Designing a nanobody against a teleost CARD domain-containing protein

How does a binder grip a helical surface where negatively charged glutamates lie among leucine, valine and threonine side chains? Covering nonpolar atoms is favorable, but taking water away from a charged group is costly unless a new partner replaces it. That is the problem posed by this site on a CARD domain-containing protein from teleost fish.

The target sequence is: MSDISESIKDAVISVLPSVPEETLTLLVETILHQGVESKDDLQYIREQEIAEVIRPIQCRKLLNAWK

The starting binder, a nanobody, is: QVQLVESGGGLVQAGGSLRLSCAASGRDSNVVGMGWFRQAQGKEREFVATISLSLGSRYYTNSVKGRFTISRDDATNTVYLQMNSLKPEDTAIYYCAARVVGRANTIRKESAYLYWGQGTQVTVSS

Residues are numbered sequentially along each chain, not by an antibody scheme, and the nanobody's binding loops are CDR1, CDR2 and CDR3. Every structure and outcome here is a computed prediction, with no measurement behind it. Each mutant is made from, and compared with, the baseline, meaning the best design so far.

In CDR2, binder Leu55 rests against target Thr25 and Val28. How does changing leucine 55 to valine look for binding?

Result: Poor; predicted binding deteriorates sharply, and no reliable bound arrangement emerges. Valine is shorter and branches closer to the backbone, so with the rest of the starting design unchanged it may cover this nonpolar patch less well. The baseline keeps leucine.

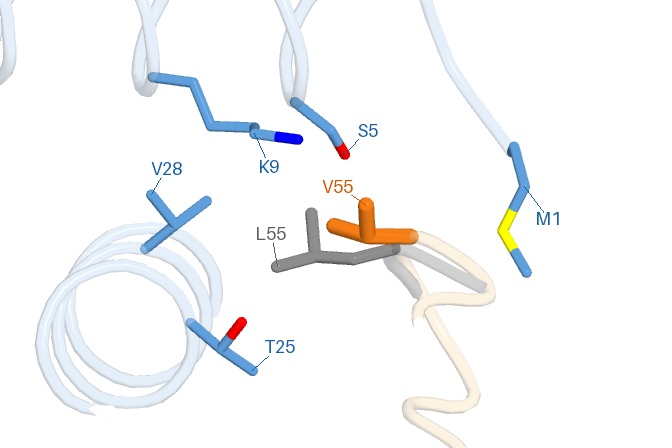
Leucine 55 to valine, overlaid on the earlier pose near target Thr25 and Val28, with the old side chain gray, the new one orange and target residues blue. Each close-up shows one of several predicted models, with close polar atoms joined by dashes; the discussion ignores those that don't recur across predictions.

Binder Gly102, in CDR3, only grazes target Glu52. Does a mutant changing glycine 102 to serine outperform the baseline?

Result: It does in the prediction, and it becomes the baseline. Ser102 brushes target Thr30, Glu49 and Glu52. A small hydroxyl group may suit this polar edge, though such light contacts do not clearly explain the gain.

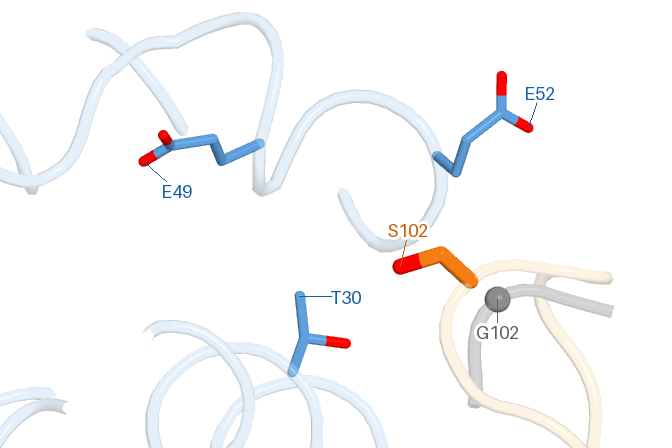
Glycine 102 to serine, beside target Thr30, Glu49 and Glu52.

Binder Tyr59, in CDR2, lies against target Glu21, Glu22 and Thr25 and hydrogen bonds to that threonine. If we change tyrosine 59 to glutamine, do we lose affinity?

Result: Yes, predicted affinity falls steeply, and the mutant cannot be placed with confidence. Glutamine can still form hydrogen bonds, so the missing feature is probably the broad, rigid ring. Tyrosine stays.

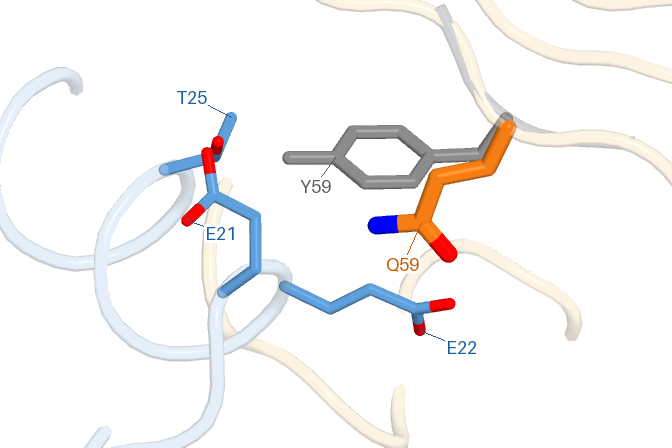
Tyrosine 59 to glutamine, overlaid on the earlier pose near target Glu21, Glu22 and Thr25.

Binder Ser102 lightly touches target Thr30, Glu49 and Glu52. Does changing serine 102 to leucine make a weaker or stronger partner?

Result: Much weaker, the prediction suggests, with no dependable binding geometry. A bulky nonpolar group may crowd this edge or shield the glutamates from water without compensation. Serine is retained.

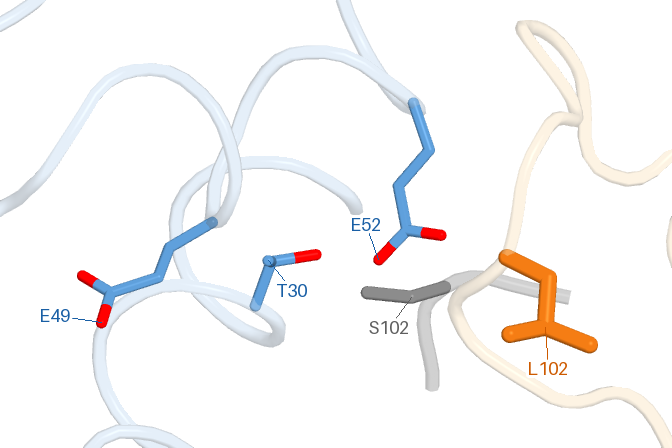
Serine 102 to leucine, beside target Thr30, Glu49 and Glu52.

Binder Tyr59 spans target Glu21, Glu22 and Thr25, with a hydrogen bond to the last. What verdict describes the predicted consequence of changing tyrosine 59 to phenylalanine?

Result: Improvement. Phe59 gives up the hydrogen bond but still lies against the same target residues, and it joins the baseline. The ring seems to be what matters, probably because it covers the carbon portions of the glutamates and threonine, while the hydroxyl may not repay the cost of leaving water.

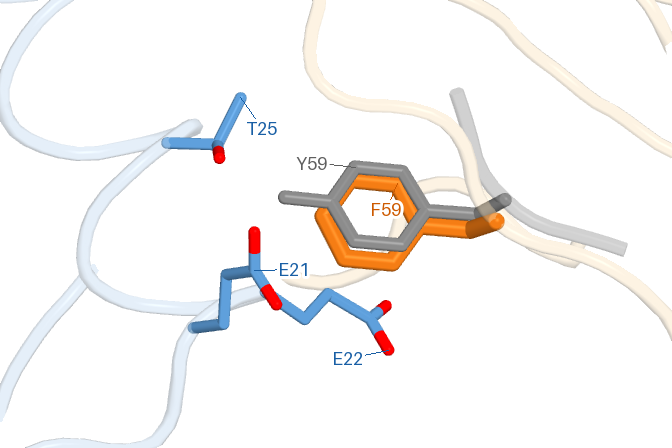
Tyrosine 59 to phenylalanine, beside target Glu21, Glu22 and Thr25.

In CDR3, binder Ile107 nestles against target Glu22 and Leu26, and its backbone hydrogen bonds to that glutamate. How does changing isoleucine 107 to aspartate look for binding?

Result: Poor; modelled binding deteriorates greatly, leaving no credible complex. Aspartate removes nonpolar surface from beside the target's leucine and brings negative charge toward its glutamate, and both effects are likely to hurt. Isoleucine stays.

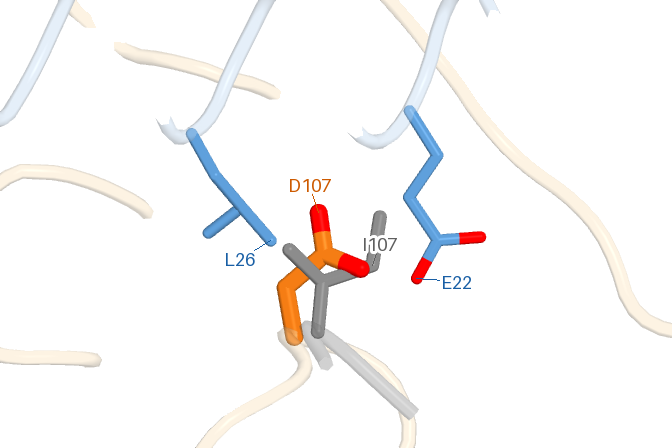
Isoleucine 107 to aspartate, overlaid on the earlier pose near target Glu22 and Leu26.

In CDR2, binder Ser54 skims target Met1, Ser2, Ser5, Glu29 and Leu32, while binder Ser57 hydrogen bonds to target Thr25. Binder Ser102 has no consistent contact in this baseline. Does a mutant changing serine 54 to tyrosine, serine 57 to lysine and serine 102 to tyrosine outperform the baseline?

Result: No; it is predicted to underperform badly, its placement is uncertain, and it is dropped. Each substitution puts a large side chain where a small one sits, so crowding is plausible, but none can be blamed individually.

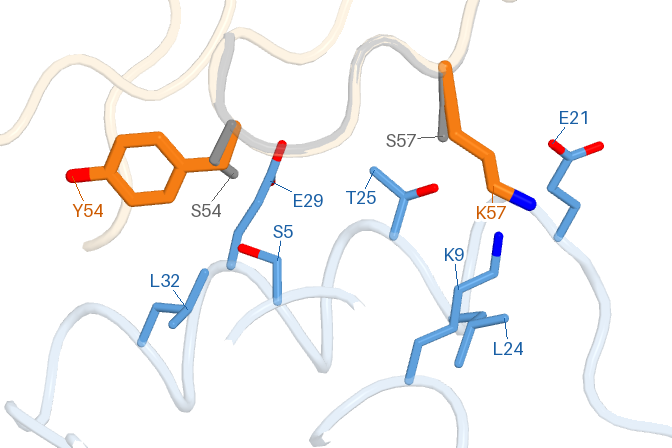
Serine 54 to tyrosine and serine 57 to lysine, overlaid on the earlier pose near target Ser5, Lys9, Thr25 and Glu29.

Binder Asn30, in CDR1, hydrogen bonds to target His33. If we change asparagine 30 to tyrosine, do we lose affinity?

Result: No, predicted affinity is roughly kept. Tyr30 leans against the histidine, and this packing may offset the lost hydrogen bond. Without a gain, the baseline retains asparagine.

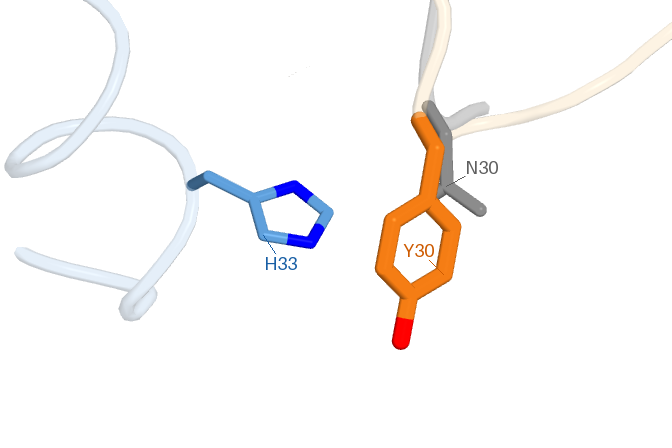
Asparagine 30 to tyrosine, beside target His33.

Binder Ser29, in CDR1, just reaches target His33. In CDR2, binder Ser52 and Ser57 hydrogen bond to target Glu29 and Thr25, respectively. Does changing serine 29 to aspartate, serine 52 to aspartate and serine 57 to arginine make a weaker or stronger partner?

Result: Far weaker, as modelled, with no trustworthy pose, so the serines remain. Repulsion between binder Asp52 and target Glu29 is a reasonable suspect, although its effect cannot be separated from those of the other substitutions.

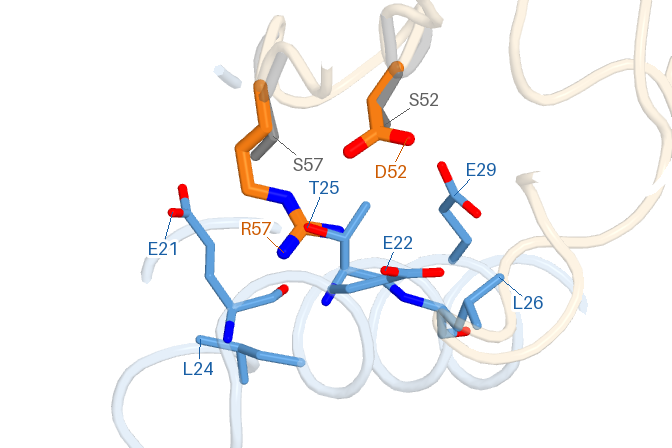
Serine 57 to arginine and serine 52 to aspartate, overlaid on the earlier pose near target Glu21, Thr25 and Glu29.

Binder Leu55 now contacts target Met1, Thr25 and Val28. In CDR3, binder Asn105 grazes target Leu26 and Glu52, and binder Ile107 meets target Glu22 and Leu26. What verdict describes the predicted consequence of changing leucine 55 to proline, asparagine 105 to threonine and isoleucine 107 to leucine?

Result: Negligible. Pro55 sits against target Lys9, Thr25 and Val28, binder Thr105 keeps the same faint contacts, and binder Ser57 gains packing with target Thr25. Binder Leu107 still touches target Glu22 but loses its backbone hydrogen bond there and its contact with target Leu26. Gains and losses may cancel, or each may be small. The baseline is unchanged.

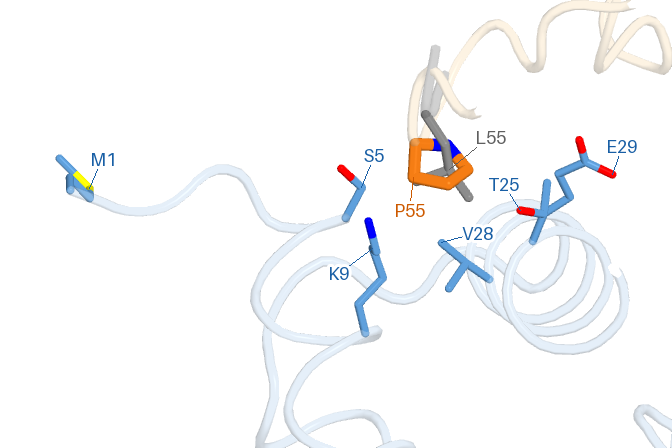
Leucine 55 to proline, beside target Met1, Lys9, Thr25 and Val28.

Binder Ile107 fits against target Glu22 and Leu26, with a backbone hydrogen bond to the former. How does changing isoleucine 107 to tryptophan look for binding?

Result: Poor; predicted binding deteriorates, and isoleucine stays. Trp107 preserves those interactions and also reaches target Thr25, while binder Leu55 loses touch with target Met1. The large ring may shift how the nanobody sits, so touching more residues need not mean fitting better.

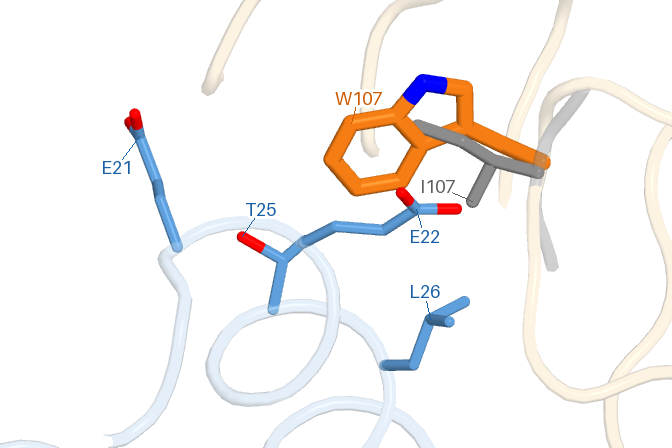
Isoleucine 107 to tryptophan, beside target Glu22, Thr25 and Leu26.

Binder Thr106, in CDR3, hydrogen bonds to target Glu22. Does a mutant changing threonine 106 to histidine outperform the baseline?

Result: No; predicted performance is on par, and threonine is retained. His106 finds no lasting contact, and binder Leu55 no longer reaches target Met1. The hydrogen bond may be dispensable because binder Ile107 and Arg108 also engage the same glutamate.

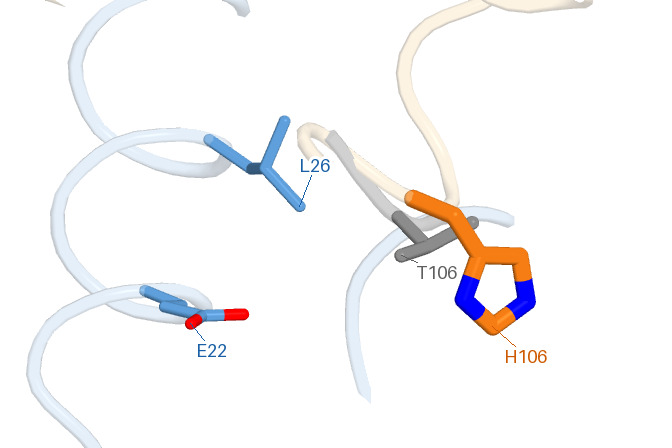
Threonine 106 to histidine, beside target Glu22 and Leu26.

Binder Phe59 covers target Glu21, Glu22 and Thr25. If we change phenylalanine 59 to serine, do we lose affinity?

Result: Yes, computed affinity falls a long way, and phenylalanine stays. Ser59 makes no persistent contact with the target. Together with the glutamine mutant, this suggests that a polar side chain cannot stand in for the ring's packing surface.

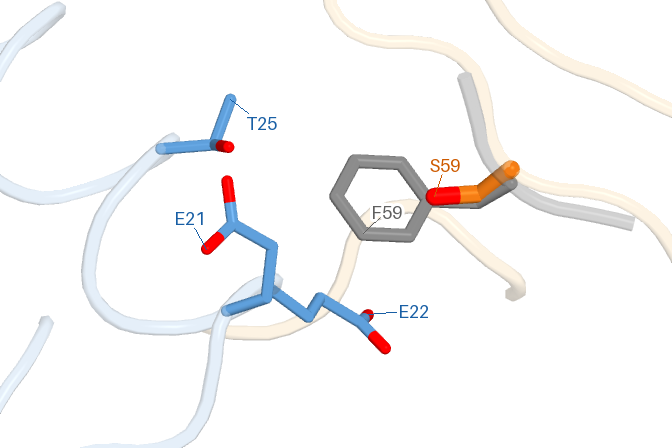
Phenylalanine 59 to serine, beside target Glu21, Glu22 and Thr25.

Binder Asn30 hydrogen bonds to target His33, and binder Ser54 skims the target's N-terminal residues, Glu29 and Leu32. In CDR3, binder Arg99 forms a salt bridge with target Glu29. Does changing asparagine 30 to tyrosine, serine 54 to isoleucine and arginine 99 to tryptophan make a weaker or stronger partner?

Result: Much weaker, it appears from the prediction, and the mutant is set aside. Tyr30 meets target His33, Trp99 meets target Leu26, and Ile54 touches target Glu29 and Leu32. The binder's backbone gains hydrogen bonds from Ile54 and Leu55 to target Glu29 and from Ser29 to target His33, while binder Ser52 presses against that same glutamate. Enclosing a negative charge while removing its salt bridge could explain the decline. Tyr30 is neutral alone, which points toward the other substitutions without distinguishing them.

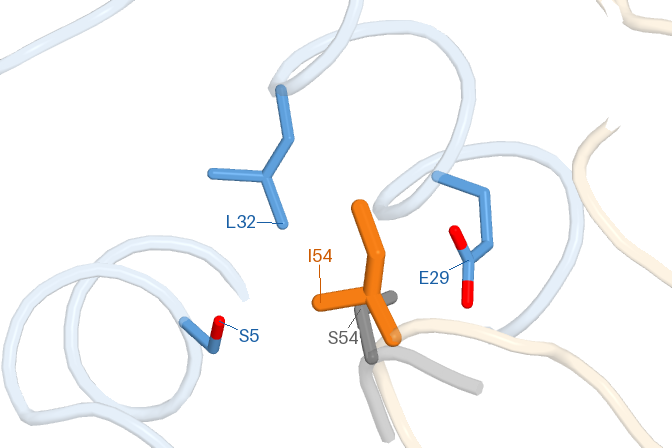
Serine 54 to isoleucine, beside target Ser5, Glu29 and Leu32.

Binder Ser54 makes only glancing contacts, including one with target Ser5, and binder Leu55 lies against target Met1, Thr25 and Val28. In CDR3, binder Val101 touches target His33. What verdict describes the predicted consequence of changing serine 54 to alanine, leucine 55 to valine and valine 101 to leucine?

Result: Improvement. All three substitutions enter the baseline. The Ala54 backbone hydrogen bonds to target Ser5, Val55 holds target Thr25 and Val28, and Leu101 stretches across target Glu29, Thr30 and His33. Binder Ser57 also gains packing with target Thr25. The longer leucine may fill space better, but no substitution can take sole credit. Val55 is very damaging alone in the starting design, so its effect seems to depend on the surrounding sequence.

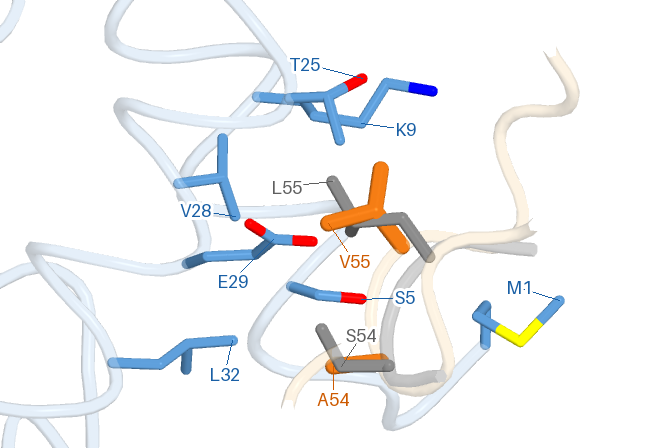
Leucine 55 to valine and serine 54 to alanine, beside target Ser5, Thr25, Val28 and Glu29.

Binder Ser52 hydrogen bonds to target Glu29. How does changing serine 52 to isoleucine look for binding?

Result: Poor; predicted binding deteriorates severely, and no convincing complex forms. Isoleucine's side chain cannot make the hydrogen bond and probably crowds the glutamate with nonpolar bulk. Serine stays.

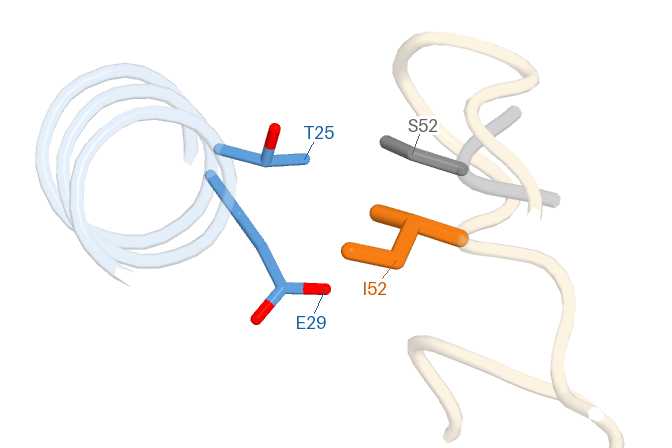
Serine 52 to isoleucine, overlaid on the earlier pose near target Thr25 and Glu29.

Binder Leu101 lies across target Glu29, Thr30 and His33. Does a mutant changing leucine 101 to glycine outperform the baseline?

Result: No; it underperforms by a wide margin in the prediction and has no reliable placement. Glycine removes the side chain that covers this stretch of helix and may also loosen CDR3. Leucine remains.

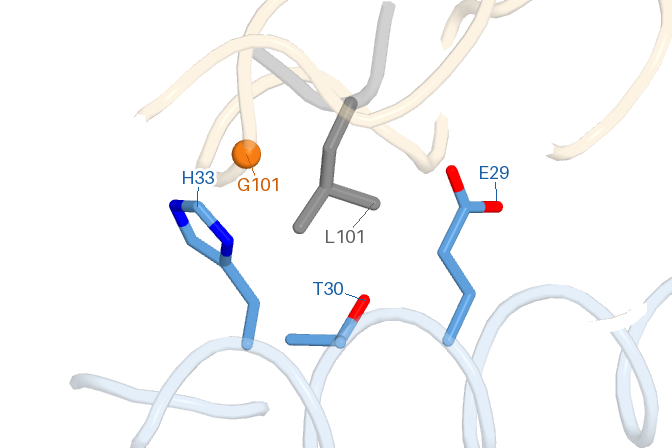
Leucine 101 to glycine, beside target Glu29, Thr30 and His33.

Binder Ile107 still contacts target Glu22 and Leu26, its backbone hydrogen bonded to the glutamate. If we change only isoleucine 107 to leucine, do we lose affinity?

Result: No, modelled affinity is about the same, although Leu107 retains only the packing against target Glu22. Given the aspartate and tryptophan mutants, moderate size and nonpolar character seem to matter more than the exact contacts. The baseline keeps isoleucine.

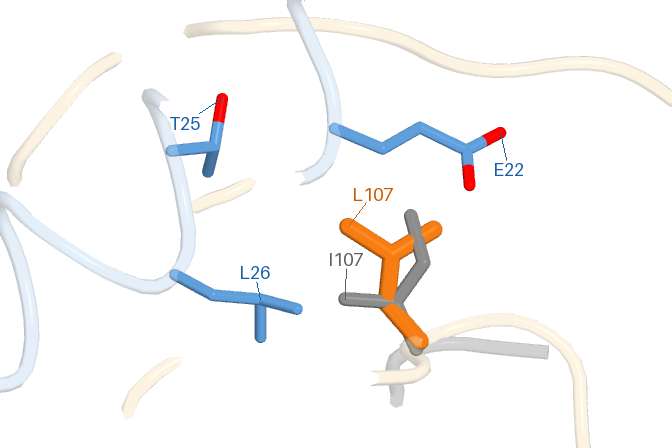
Isoleucine 107 to leucine, beside target Glu22, Thr25 and Leu26.

Binder Ser57 both rests against target Thr25 and hydrogen bonds to it. Does changing serine 57 to aspartate make a weaker or stronger partner?

Result: Apparently neither, according to the prediction, so serine stays. Asp57 keeps both interactions and adds a salt bridge with target Lys9, while binder Val55 loses contact with target Thr25. That loss, or the cost of drawing charges out of water, may offset the new attraction.

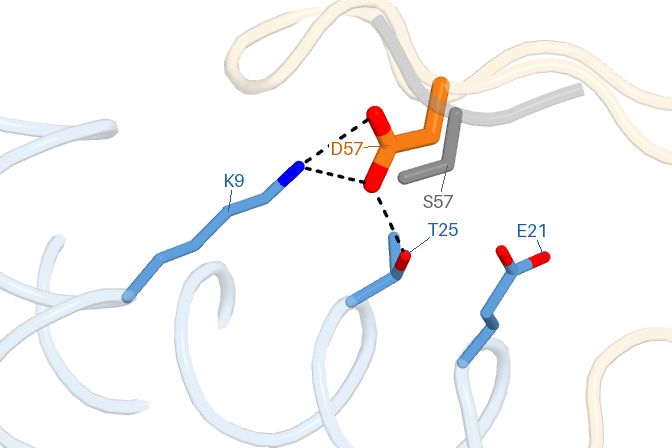
Serine 57 to aspartate, beside target Lys9, Glu21 and Thr25.

The best design overall carries serine 54 to alanine, leucine 55 to valine, tyrosine 59 to phenylalanine, valine 101 to leucine and glycine 102 to serine. It is predicted to bind far better than the starting nanobody, and its interface is modelled with confidence.

Its sequence is: QVQLVESGGGLVQAGGSLRLSCAASGRDSNVVGMGWFRQAQGKEREFVATISLAVGSRFYTNSVKGRFTISRDDATNTVYLQMNSLKPEDTAIYYCAARVLSRANTIRKESAYLYWGQGTQVTVSS

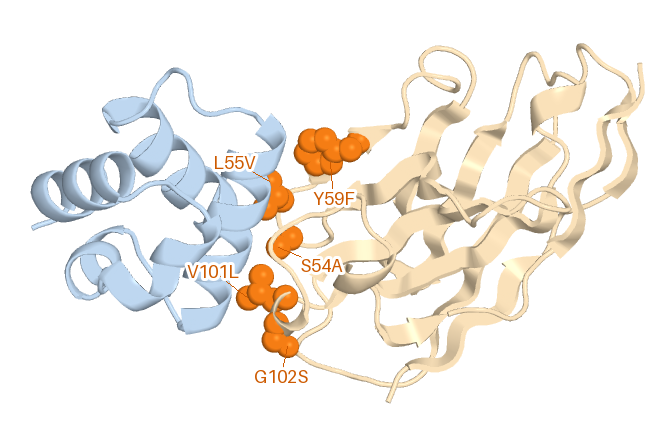
The whole final complex, with the target pale blue, the binder pale orange and side chains that differ from the start shown as orange spheres.

The predictions favor a binder that covers the target's helical surface from Glu21 to His33 with well-sized nonpolar side chains. On the binder, that means an aromatic ring at 59, preferably phenylalanine, an aliphatic residue such as leucine at 101, and isoleucine or leucine at 107. A nonpolar residue at 55 covers target Thr25 and Val28, with valine supported only in a design that also has Ala54 and Leu101.

The favored designs also give the covered glutamates polar partners: binder Ser52 and Arg99 for target Glu29, and binder Arg108 for target Glu22, though neither arginine is tested alone. Around the edge, the best design has small residues at binder positions 54, 57 and 102, and a hydrogen bond from binder Asn105 to the backbone of target Glu52. Tyrosine at 30, aspartate at 57 and histidine at 106 are tolerated without predicted gain.

The predictions argue against removing the binder's ring at 59 or side chain at 101, placing nonpolar bulk at 52 or 102, and putting negative charge or a very large ring at 107.